A tyrosine on a helix lies at the heart of this site, with a histidine one turn away and acidic side chains and arginines nearby. The target is a resolvase/invertase-type recombinase catalytic domain-containing protein from Bacillota, and the binder is an antibody Fv. Every structure and every verdict on binding here comes from prediction rather than measurement.

The target sequence: MAKTKILVLVKANPSPFAKEVLQYQEKLIRENIDLSKVTLCGTYRFIGKELNFNSFKESCIIQKIRARSIDQIMIISKNIISSDISVCNDFEYFCNHYGVDLIELSSLFQVMNEIIRILR

The starting antibody: VH: QVQLVQSGAEVKKPGASVKVSCKASGYTSKNYVDHWVRQAPGQGLEWMGYIFSEKGTTKYNEKFRGKATMTSDTSASTAYMELSSLRSDDTAVYYCAREIMRHGYMEYWGQGTTVTVSS VL: DIVMTQSPSTLSASVGDRVTITCKASQDVYNDLAWYQQKPGKAPKLLISDASTLQSGVPSRFSGSGSGTEFTLTISSLQPDDFATYFCQQKFSPSPTFGQGTKLEIK

The predicted pose of the binder on its target:
């Protein structure tokens, strides 16, 4: 059985602590990865209050998704991408078109809701 | 093989509303999107919006925001589109079309529902 | 929105002719383009996905090519069953858009 191919996506608002916030998100996500079942294909790190398709184009994540070589993107919550829910939904729809599922860790633990509030 | 069957033709007066149904049969996938596409007499195809059945997420062409409301009943494998405050220029054939997400295109189409708005 | 512009709007041709229909996108859509065939009174039928991939059951006389902003649909030897209206559609953006259509008529 081939391992699930995943990307990790983390985002922090601009601040003196942005790097620490990104590192904490990566730690939380990696703690929920079973490396016997998953291949980590990359980590995409963003600093910005609002992300959009230009942010994603500049990072080249769009090309990775379109290649149909990825099964999942792991993220704390899709809602950290933008305050505009339609932007968040558009990104999820784009991923789903290429067979990529957005896996949100916020659904696993109530403590994640506190983290989401900080990241928004 | 997926087959989409739409509700029958409707004749309505201006100001009324109409709800068109689209029932799927055959192979069922959890990862699909139902699109609604309008075609006015003698005109081309106009995308109205979609509903992502599993999540209930919708997206509307801004032209139809507030005019069209898309819903689904996944247990009945049926999508719905309601048009409100009908005007004569809403006269058209309305299609549902299903996109299997991994495929990315409108692969399956209903037969169309003619909505005629006249006084 | 990504605007899709087809040419010609109407094309007259005879059985056996080679015909070409073009579709231009207002921005790069990579190869995320489909072609549909629609006969009068019928629903559209998907012919080609990803710019050049023929759908199951579509005759091999149909072919698609192009990428980026310019795409073509070619019918190598026109048959009576091919007289219809053809639409291109981009699916790169979350809001798909259709070209205005090309009506292929018998000469």
């Amino acid at each position: 059985m081939a391992k699930t191919k995943i990307l990790v996506l983390v985002k922090a608002n601009p601040s003196p602590f942005a790097k620490e916030v990104l590192q904490y998100q990566e730690k939380l996500i990696r703690e929920n990865i079973d490396l016997s079942k998953v291949t980590l294909c990359g980590t995409y790190r963003f600093i910005g209050k609002e992300l959009n398709f230009n942010s994603f184009k500049e990072s080249c994540i769009i090309q990775k998704i379109r290649a149909r070589s990825i099964d999942q993107i792991m993220i704390i919550s899709k809602n950290i991408i933008s305050s505009d829910i339609s932007v968040c939904n558009d990104f999820e729809y784009f991923c789903n078109h290429y067979g990529v599922d957005l896996i949100e860790l916020s659904s696993l633990f109530q403590v994640m809701n506190e983290i989401i509030r900080i990241l928004r | 093989q997926v087959q989409l069957v739409q509700s029958g033709a409707e004749v309505k007066k201006p100001g009324a509303s109409v709800k068109v149904s689209c029932k799927a049969s055959g192979y069922t996938s959890k990862n699909y999107v139902d699109h609604w596409v309008r075609q006015a007499p003698g005109q081309g195809l106009e995308w109205m919006g979609y509903i992502f059945s599993e999540k209930g997420t919708t997206k509307y062409n801004e032209k139809f925001r507030g005019k069209a409301t898309m819903t689904s009943d996944t247990s009945a494998s049926t999508a719905y589109m309601e048009l409100s405050s009908l005007r004569s220029d809403d006269t058209a054939v309305y299609y549902c079309a299903r996109e299997i997400m991994r495929h990315g295109y409108m692969e399956y189409w209903g037969q169309g529902t003619t909505v005629t708005v006249s006084s | 929105d990504i605007v899709m512009t087809q040419s010609p709007s109407t094309l007259s041709a005879s059985v056996g002719d080679r015909v070409t229909i073009t579709c231009k996108a207002s921005q790069d859509v990579y190869n995320d383009l489909a072609w549909y065939q629609q006969k009068p009174g019928k629903a559209p039928k998907l012919l080609i996905s990803d710019a050049s991939t023929l759908q199951s059951g579509v005759p091999s006389r149909f072919s698609g090519s192009g990428s980026g902003t310019e795409f073509t649909l070619t019918i190598s030897s026109l048959q009576p069953d091919d007289f219809a209206t053809y639409f291109c559609q981009q699916k790169f953006s979350p809001s798909p858009t259709f070209g205005q259509g090309t009506k292929l008529e018998i000469k």

Numbering runs sequentially along each chain. Antibody residues are marked heavy or light, and all others belong to the target.

## Step 1: heavy 50

What happens when heavy CDR2 takes the swap tyrosine 50 to phenylalanine? The result is a predicted loss, and the starting design remains the current lead. Heavy Tyr50 rests against the target's central tyrosine, Tyr93, whereas the variant cannot be placed reliably. Only a hydroxyl is removed, so that group seems to matter, though the contacts do not show why.

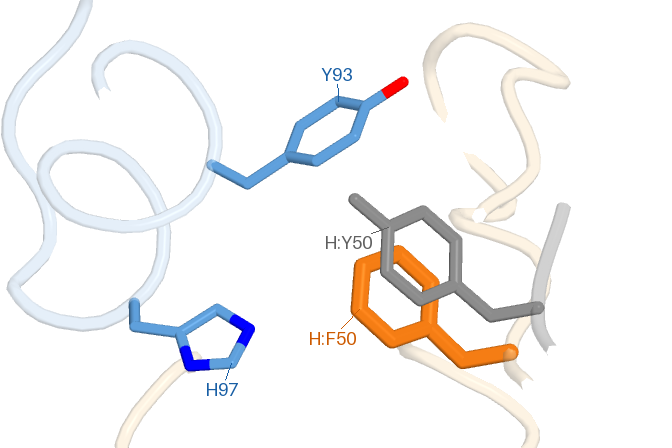
Heavy tyrosine 50 to phenylalanine near Tyr93 and His97, with the old side chain gray, the new one orange and target residues blue. Each close-up shows one of several predicted models, with close polar atoms joined by dashes; the discussion ignores those that don't recur across predictions.

## Step 2: heavy 102

Does heavy arginine 102 to lysine matter, when both are positive? It brings a predicted gain and is carried forward. Either residue hydrogen-bonds from heavy CDR3 to Arg68 through the backbone, so the contacts leave the difference unexplained.

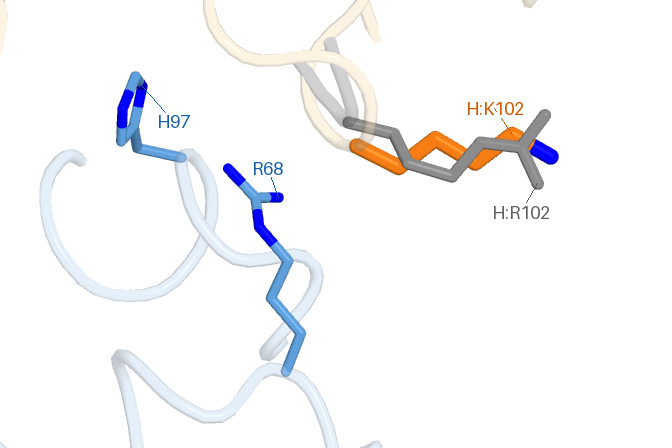
Heavy arginine 102 to lysine, with target Arg68 and His97.

## Step 3: heavy 53

How does heavy serine 53 to proline fare? A large predicted gain makes it the current lead. Neither residue steadily touches the target, but heavy Thr57 now meets Asn89, and the backbone of heavy Lys102 hydrogen-bonds to those of Asn96 and His97. Heavy Lys55 gives up its salt bridge to Glu92. Proline restricts the backbone and may hold heavy CDR2 in a favorable shape.

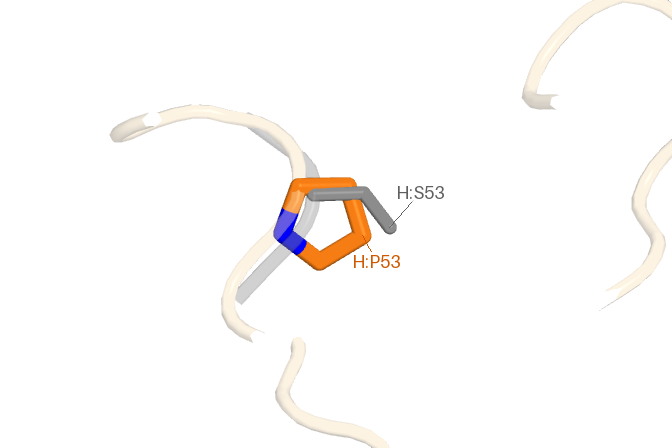
Heavy serine 53 to proline, with no target residue near enough to draw.

## Step 4: heavy 33 and 103, light 32

What comes of combining heavy valine 33 to tyrosine, heavy histidine 103 to glutamate and light aspartate 32 to glutamine? Together they give a large predicted loss. Heavy Tyr33 keeps contact with Tyr93 and adds a hydrogen bond to Asn96, but heavy Met101 leaves Tyr93. Heavy Glu103 lacks the histidine's faint contact with Arg68. Light Gln32 bonds to His97 in place of the aspartate's salt bridge to Arg66 and hydrogen bond to Tyr98. Crowding and the missing charge pair are both plausible causes.

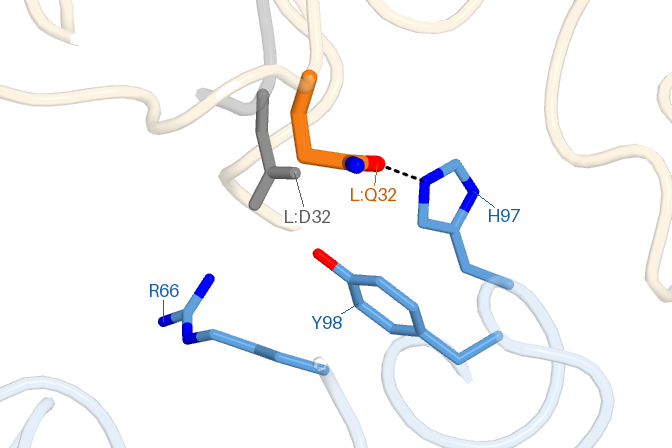
Light aspartate 32 to glutamine, with target Arg66, His97 and Tyr98.

## Step 5: heavy 102 and 104, light 94

What about heavy lysine 102 to glutamate, heavy glycine 104 to threonine and light proline 94 to leucine? The predicted loss is large, and no dependable binding arrangement emerges. In the current lead, heavy Lys102 makes backbone bonds with Arg68, Asn96 and His97, heavy Gly104 does so with His97, and light Pro94 lies against Asp90 and Tyr93. Reversed charge or altered loop shape could disturb these, but no single swap can be blamed.

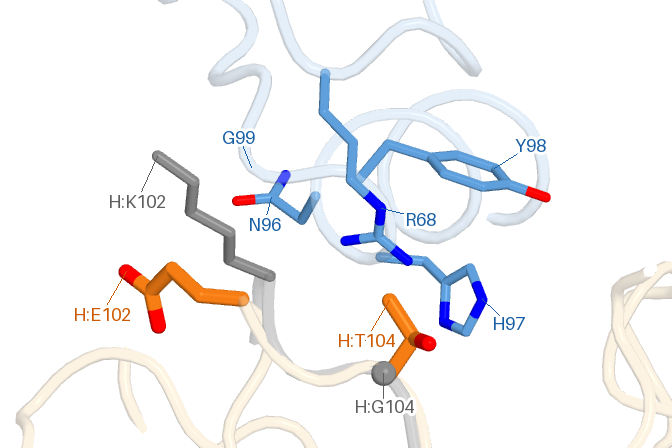
Heavy lysine 102 to glutamate and glycine 104 to threonine, overlaid on the earlier pose near target Arg68, Asn96 and His97.

## Step 6: heavy 102

What does heavy lysine 102 to alanine do by itself? It causes a large predicted loss. The backbone bond to Arg68 survives, but those to Asn96 and His97 go, as does contact with Gly99. The antibody shifts, parting heavy Thr57 from Asn89 and breaking the backbone bond between light Lys91 and His97. Lysine's length or charge probably helps position the loop.

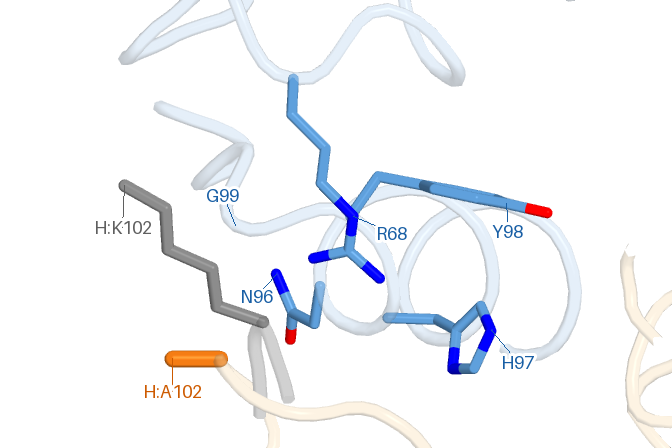
Heavy lysine 102 to alanine, with target Arg68, Asn96, His97 and Gly99.

## Step 7: heavy 30, 52 and 105

How does the heavy chain take lysine 30 to threonine, phenylalanine 52 to tryptophan and tyrosine 105 to threonine? There is a predicted gain, and all three join the current lead. Where heavy Phe52 touches only Asn96, the broader tryptophan also covers Glu92 and Tyr93. Heavy Lys55 regains its bridge to Glu92, although heavy Met101 and Lys102 lose contacts with His97. Heavy positions 30 and 105 have no lasting contact before or after. The wider ring is a tempting explanation, but it is not tested alone.

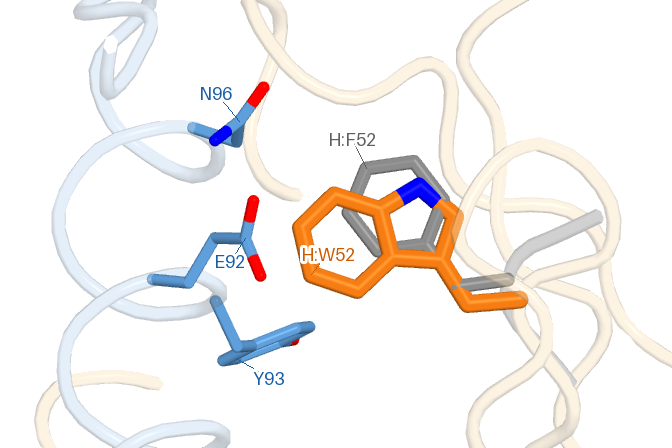
Heavy phenylalanine 52 to tryptophan, with target Glu92, Tyr93 and Asn96.

## Step 8: heavy 57 and 107, light 31

What follows from heavy threonine 57 to arginine, heavy glutamate 107 to aspartate and light asparagine 31 to aspartate? The set yields a predicted loss. Heavy Thr57 only grazes Asn89, while arginine hydrogen-bonds to it and pairs with Glu92. Light Asp31 turns a hydrogen bond with Arg66 into a salt bridge, and heavy 107 stays out of steady contact. However, heavy Arg57 approaches the positive Lys78, and heavy Lys55 loses its bridge to Asp101. Those costs may outweigh the new pairs.

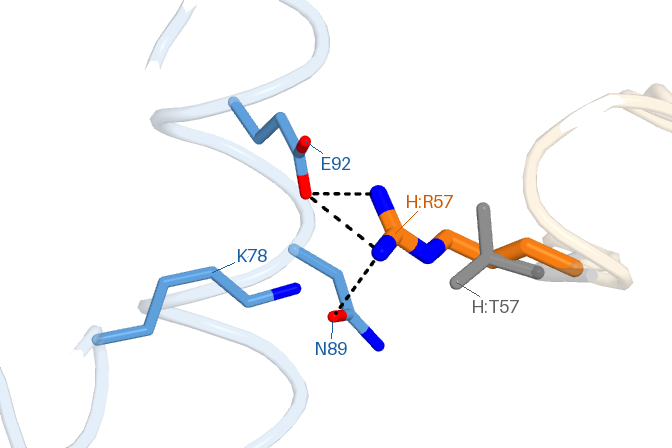
Heavy threonine 57 to arginine, with target Lys78, Asn89 and Glu92.

## Step 9: light 92

Which way does light phenylalanine 92 to glutamine move the design? It moves it to a predicted loss. The ring in light CDR3 lies against Arg66 and Phe94, which glutamine merely brushes. Light Asn31 and Asp32 also lose their bonds to Arg66, suggesting that the flat ring helps hold that arginine in place.

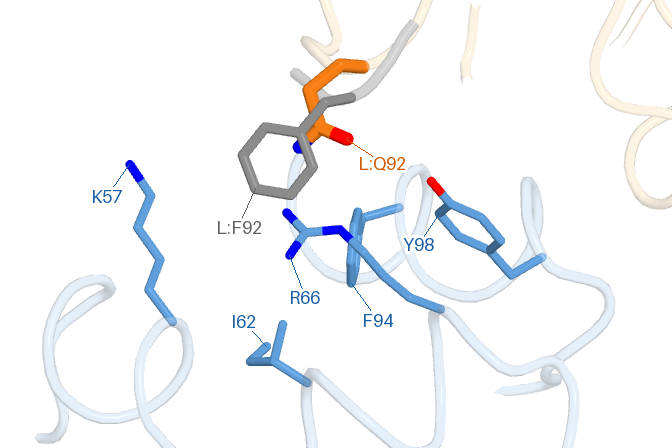
Light phenylalanine 92 to glutamine, with target Ile62, Arg66 and Phe94.

## Step 10: light 92

And light phenylalanine 92 to tryptophan? This too is a predicted loss. Tryptophan keeps Arg66 and Phe94 and reaches Phe53 and Ile62, but light Asp32 no longer nestles against Tyr98. The larger ring may displace its neighbors, so size appears to matter along with aromatic character.

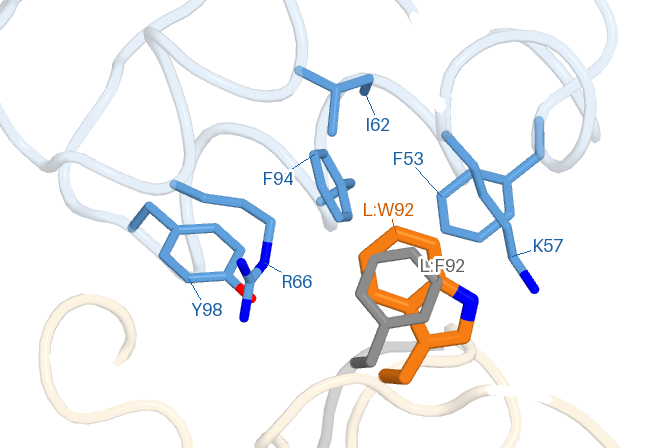
Light phenylalanine 92 to tryptophan, with target Phe53, Ile62, Arg66 and Phe94.

## Step 11: heavy 103

What is the effect of heavy histidine 103 to arginine? Predicted binding is about the same, and the histidine stays. Both side chains only skim Arg68 and His97, which fits a peripheral role.

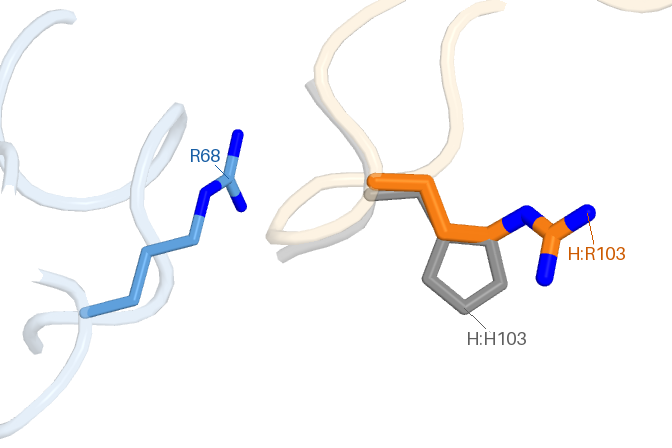
Heavy histidine 103 to arginine, with target Arg68.

## Step 12: light 91

How does light lysine 91 to arginine compare? The prediction is essentially level, so the current lead keeps lysine. Arginine retains the backbone bond to His97, leans on that residue and avoids lysine's close approach to the positive Arg68. Meanwhile light Asp32 trades its Arg66 bridge for a bond to His97, and heavy Gly104 loses its own bond there. These changes seem to cancel.

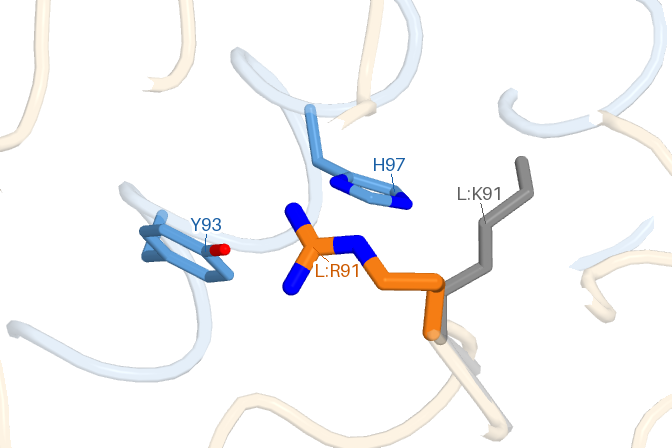
Light lysine 91 to arginine, with target Tyr93 and His97.

## Step 13: heavy 33

What if heavy CDR1 takes valine 33 to leucine? A predicted loss results. Both residues touch Tyr93, but with leucine, heavy Glu99 loses its hydrogen bond and packing there, and heavy Gly104 lets go of His97. As with tyrosine at this position, extra bulk may push heavy CDR3 out of place.

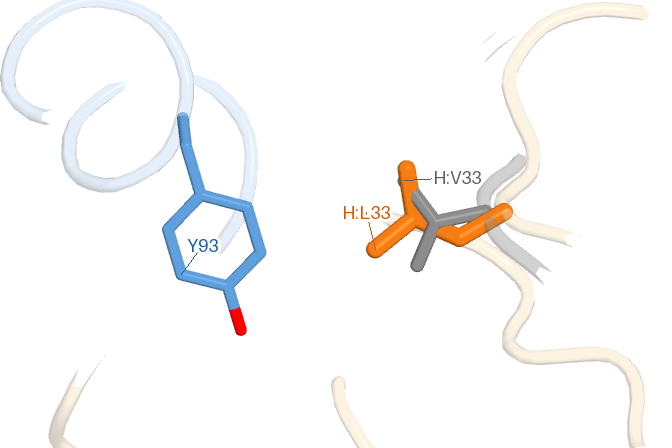
Heavy valine 33 to leucine, with target Tyr93.

## Step 14: heavy 102, light 30 and 92

How do heavy lysine 102 to aspartate, light tyrosine 30 to glutamine and light phenylalanine 92 to tryptophan work together? They produce a large predicted loss, with no trustworthy model of the complex. Beforehand, heavy Lys102 has its backbone bond to Arg68, and both light rings flank Arg66. The tryptophan alone costs less, so the other swaps probably contribute.

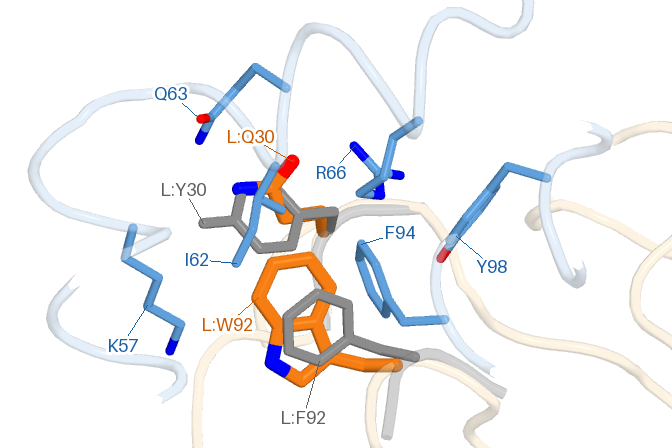
Light phenylalanine 92 to tryptophan and tyrosine 30 to glutamine, overlaid on the earlier pose near target Gln63, Arg66 and Phe94.

## Step 15: heavy 52, light 30 and 94

Where do heavy tryptophan 52 to arginine, light tyrosine 30 to glutamate and light proline 94 to leucine take the design? The outcome is a large predicted loss, and the antibody's placement becomes uncertain. In the current lead, heavy Trp52 and light Pro94 both border Tyr93, while light Tyr30 covers Arg66. Disrupted packing is a likely cause, though each swap's share is unknown.

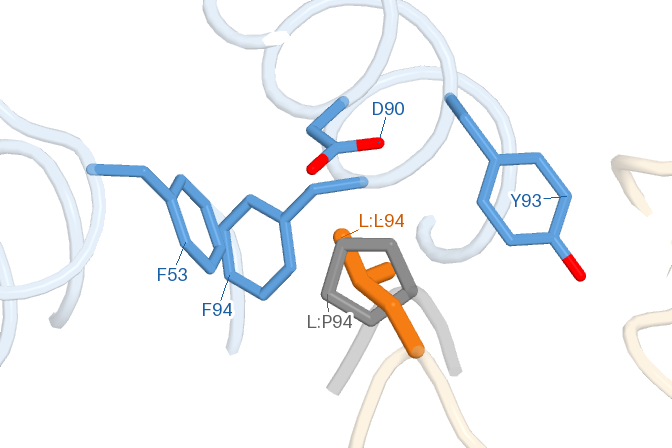
Light proline 94 to leucine, with target Phe53, Asp90, Tyr93 and Phe94.

## What this target wants

The best design is that of step 7, a large predicted gain over the start with a confidently modelled interface. It carries heavy Thr30, Trp52, Pro53, Lys102 and Thr105, with the light chain unchanged.

Its sequence: VH: QVQLVQSGAEVKKPGASVKVSCKASGYTSTNYVDHWVRQAPGQGLEWMGYIWPEKGTTKYNEKFRGKATMTSDTSASTAYMELSSLRSDDTAVYYCAREIMKHGTMEYWGQGTTVTVSS VL: DIVMTQSPSTLSASVGDRVTITCKASQDVYNDLAWYQQKPGKAPKLLISDASTLQSGVPSRFSGSGSGTEFTLTISSLQPDDFATYFCQQKFSPSPTFGQGTKLEIK

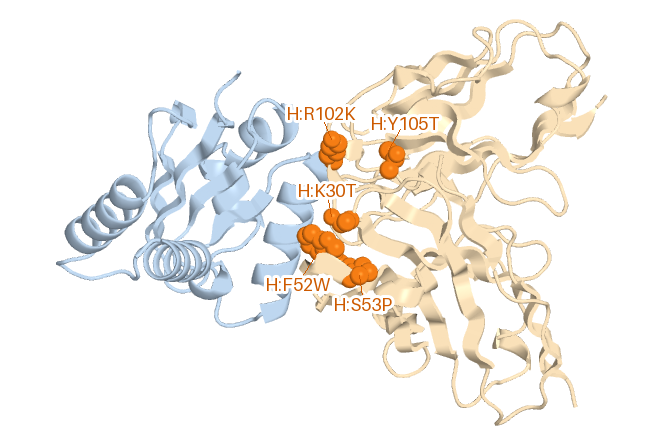
The whole final complex, with the target pale blue, the antibody pale orange and side chains that differ from the start as orange spheres.

The predictions favor a snug enclosure for Tyr93: compact valine at heavy 33, tyrosine at heavy 50 and a broad ring at heavy 52, alongside heavy Met101 and light Pro94. Heavy Glu99 hydrogen-bonds to Tyr93 and His97, while heavy Lys55 and Lys59 pair with the acidic patch of Asp90, Glu92 and Asp101. Around Arg66, the favored arrangement is rings at light 30 and 92, asparagine at light 31 and aspartate at light 32. Proline at heavy 53 and lysine at heavy 102 are each preferred in single swaps, perhaps for shaping their loops.

The predictions argue against removing the hydroxyl at heavy 50, enlarging heavy 33, trimming heavy 102 to alanine, or putting glutamine or tryptophan at light 92. Acids at heavy 102, leucine at light 94 and removal of the ring at light 30 also look risky, although they appear only in combinations.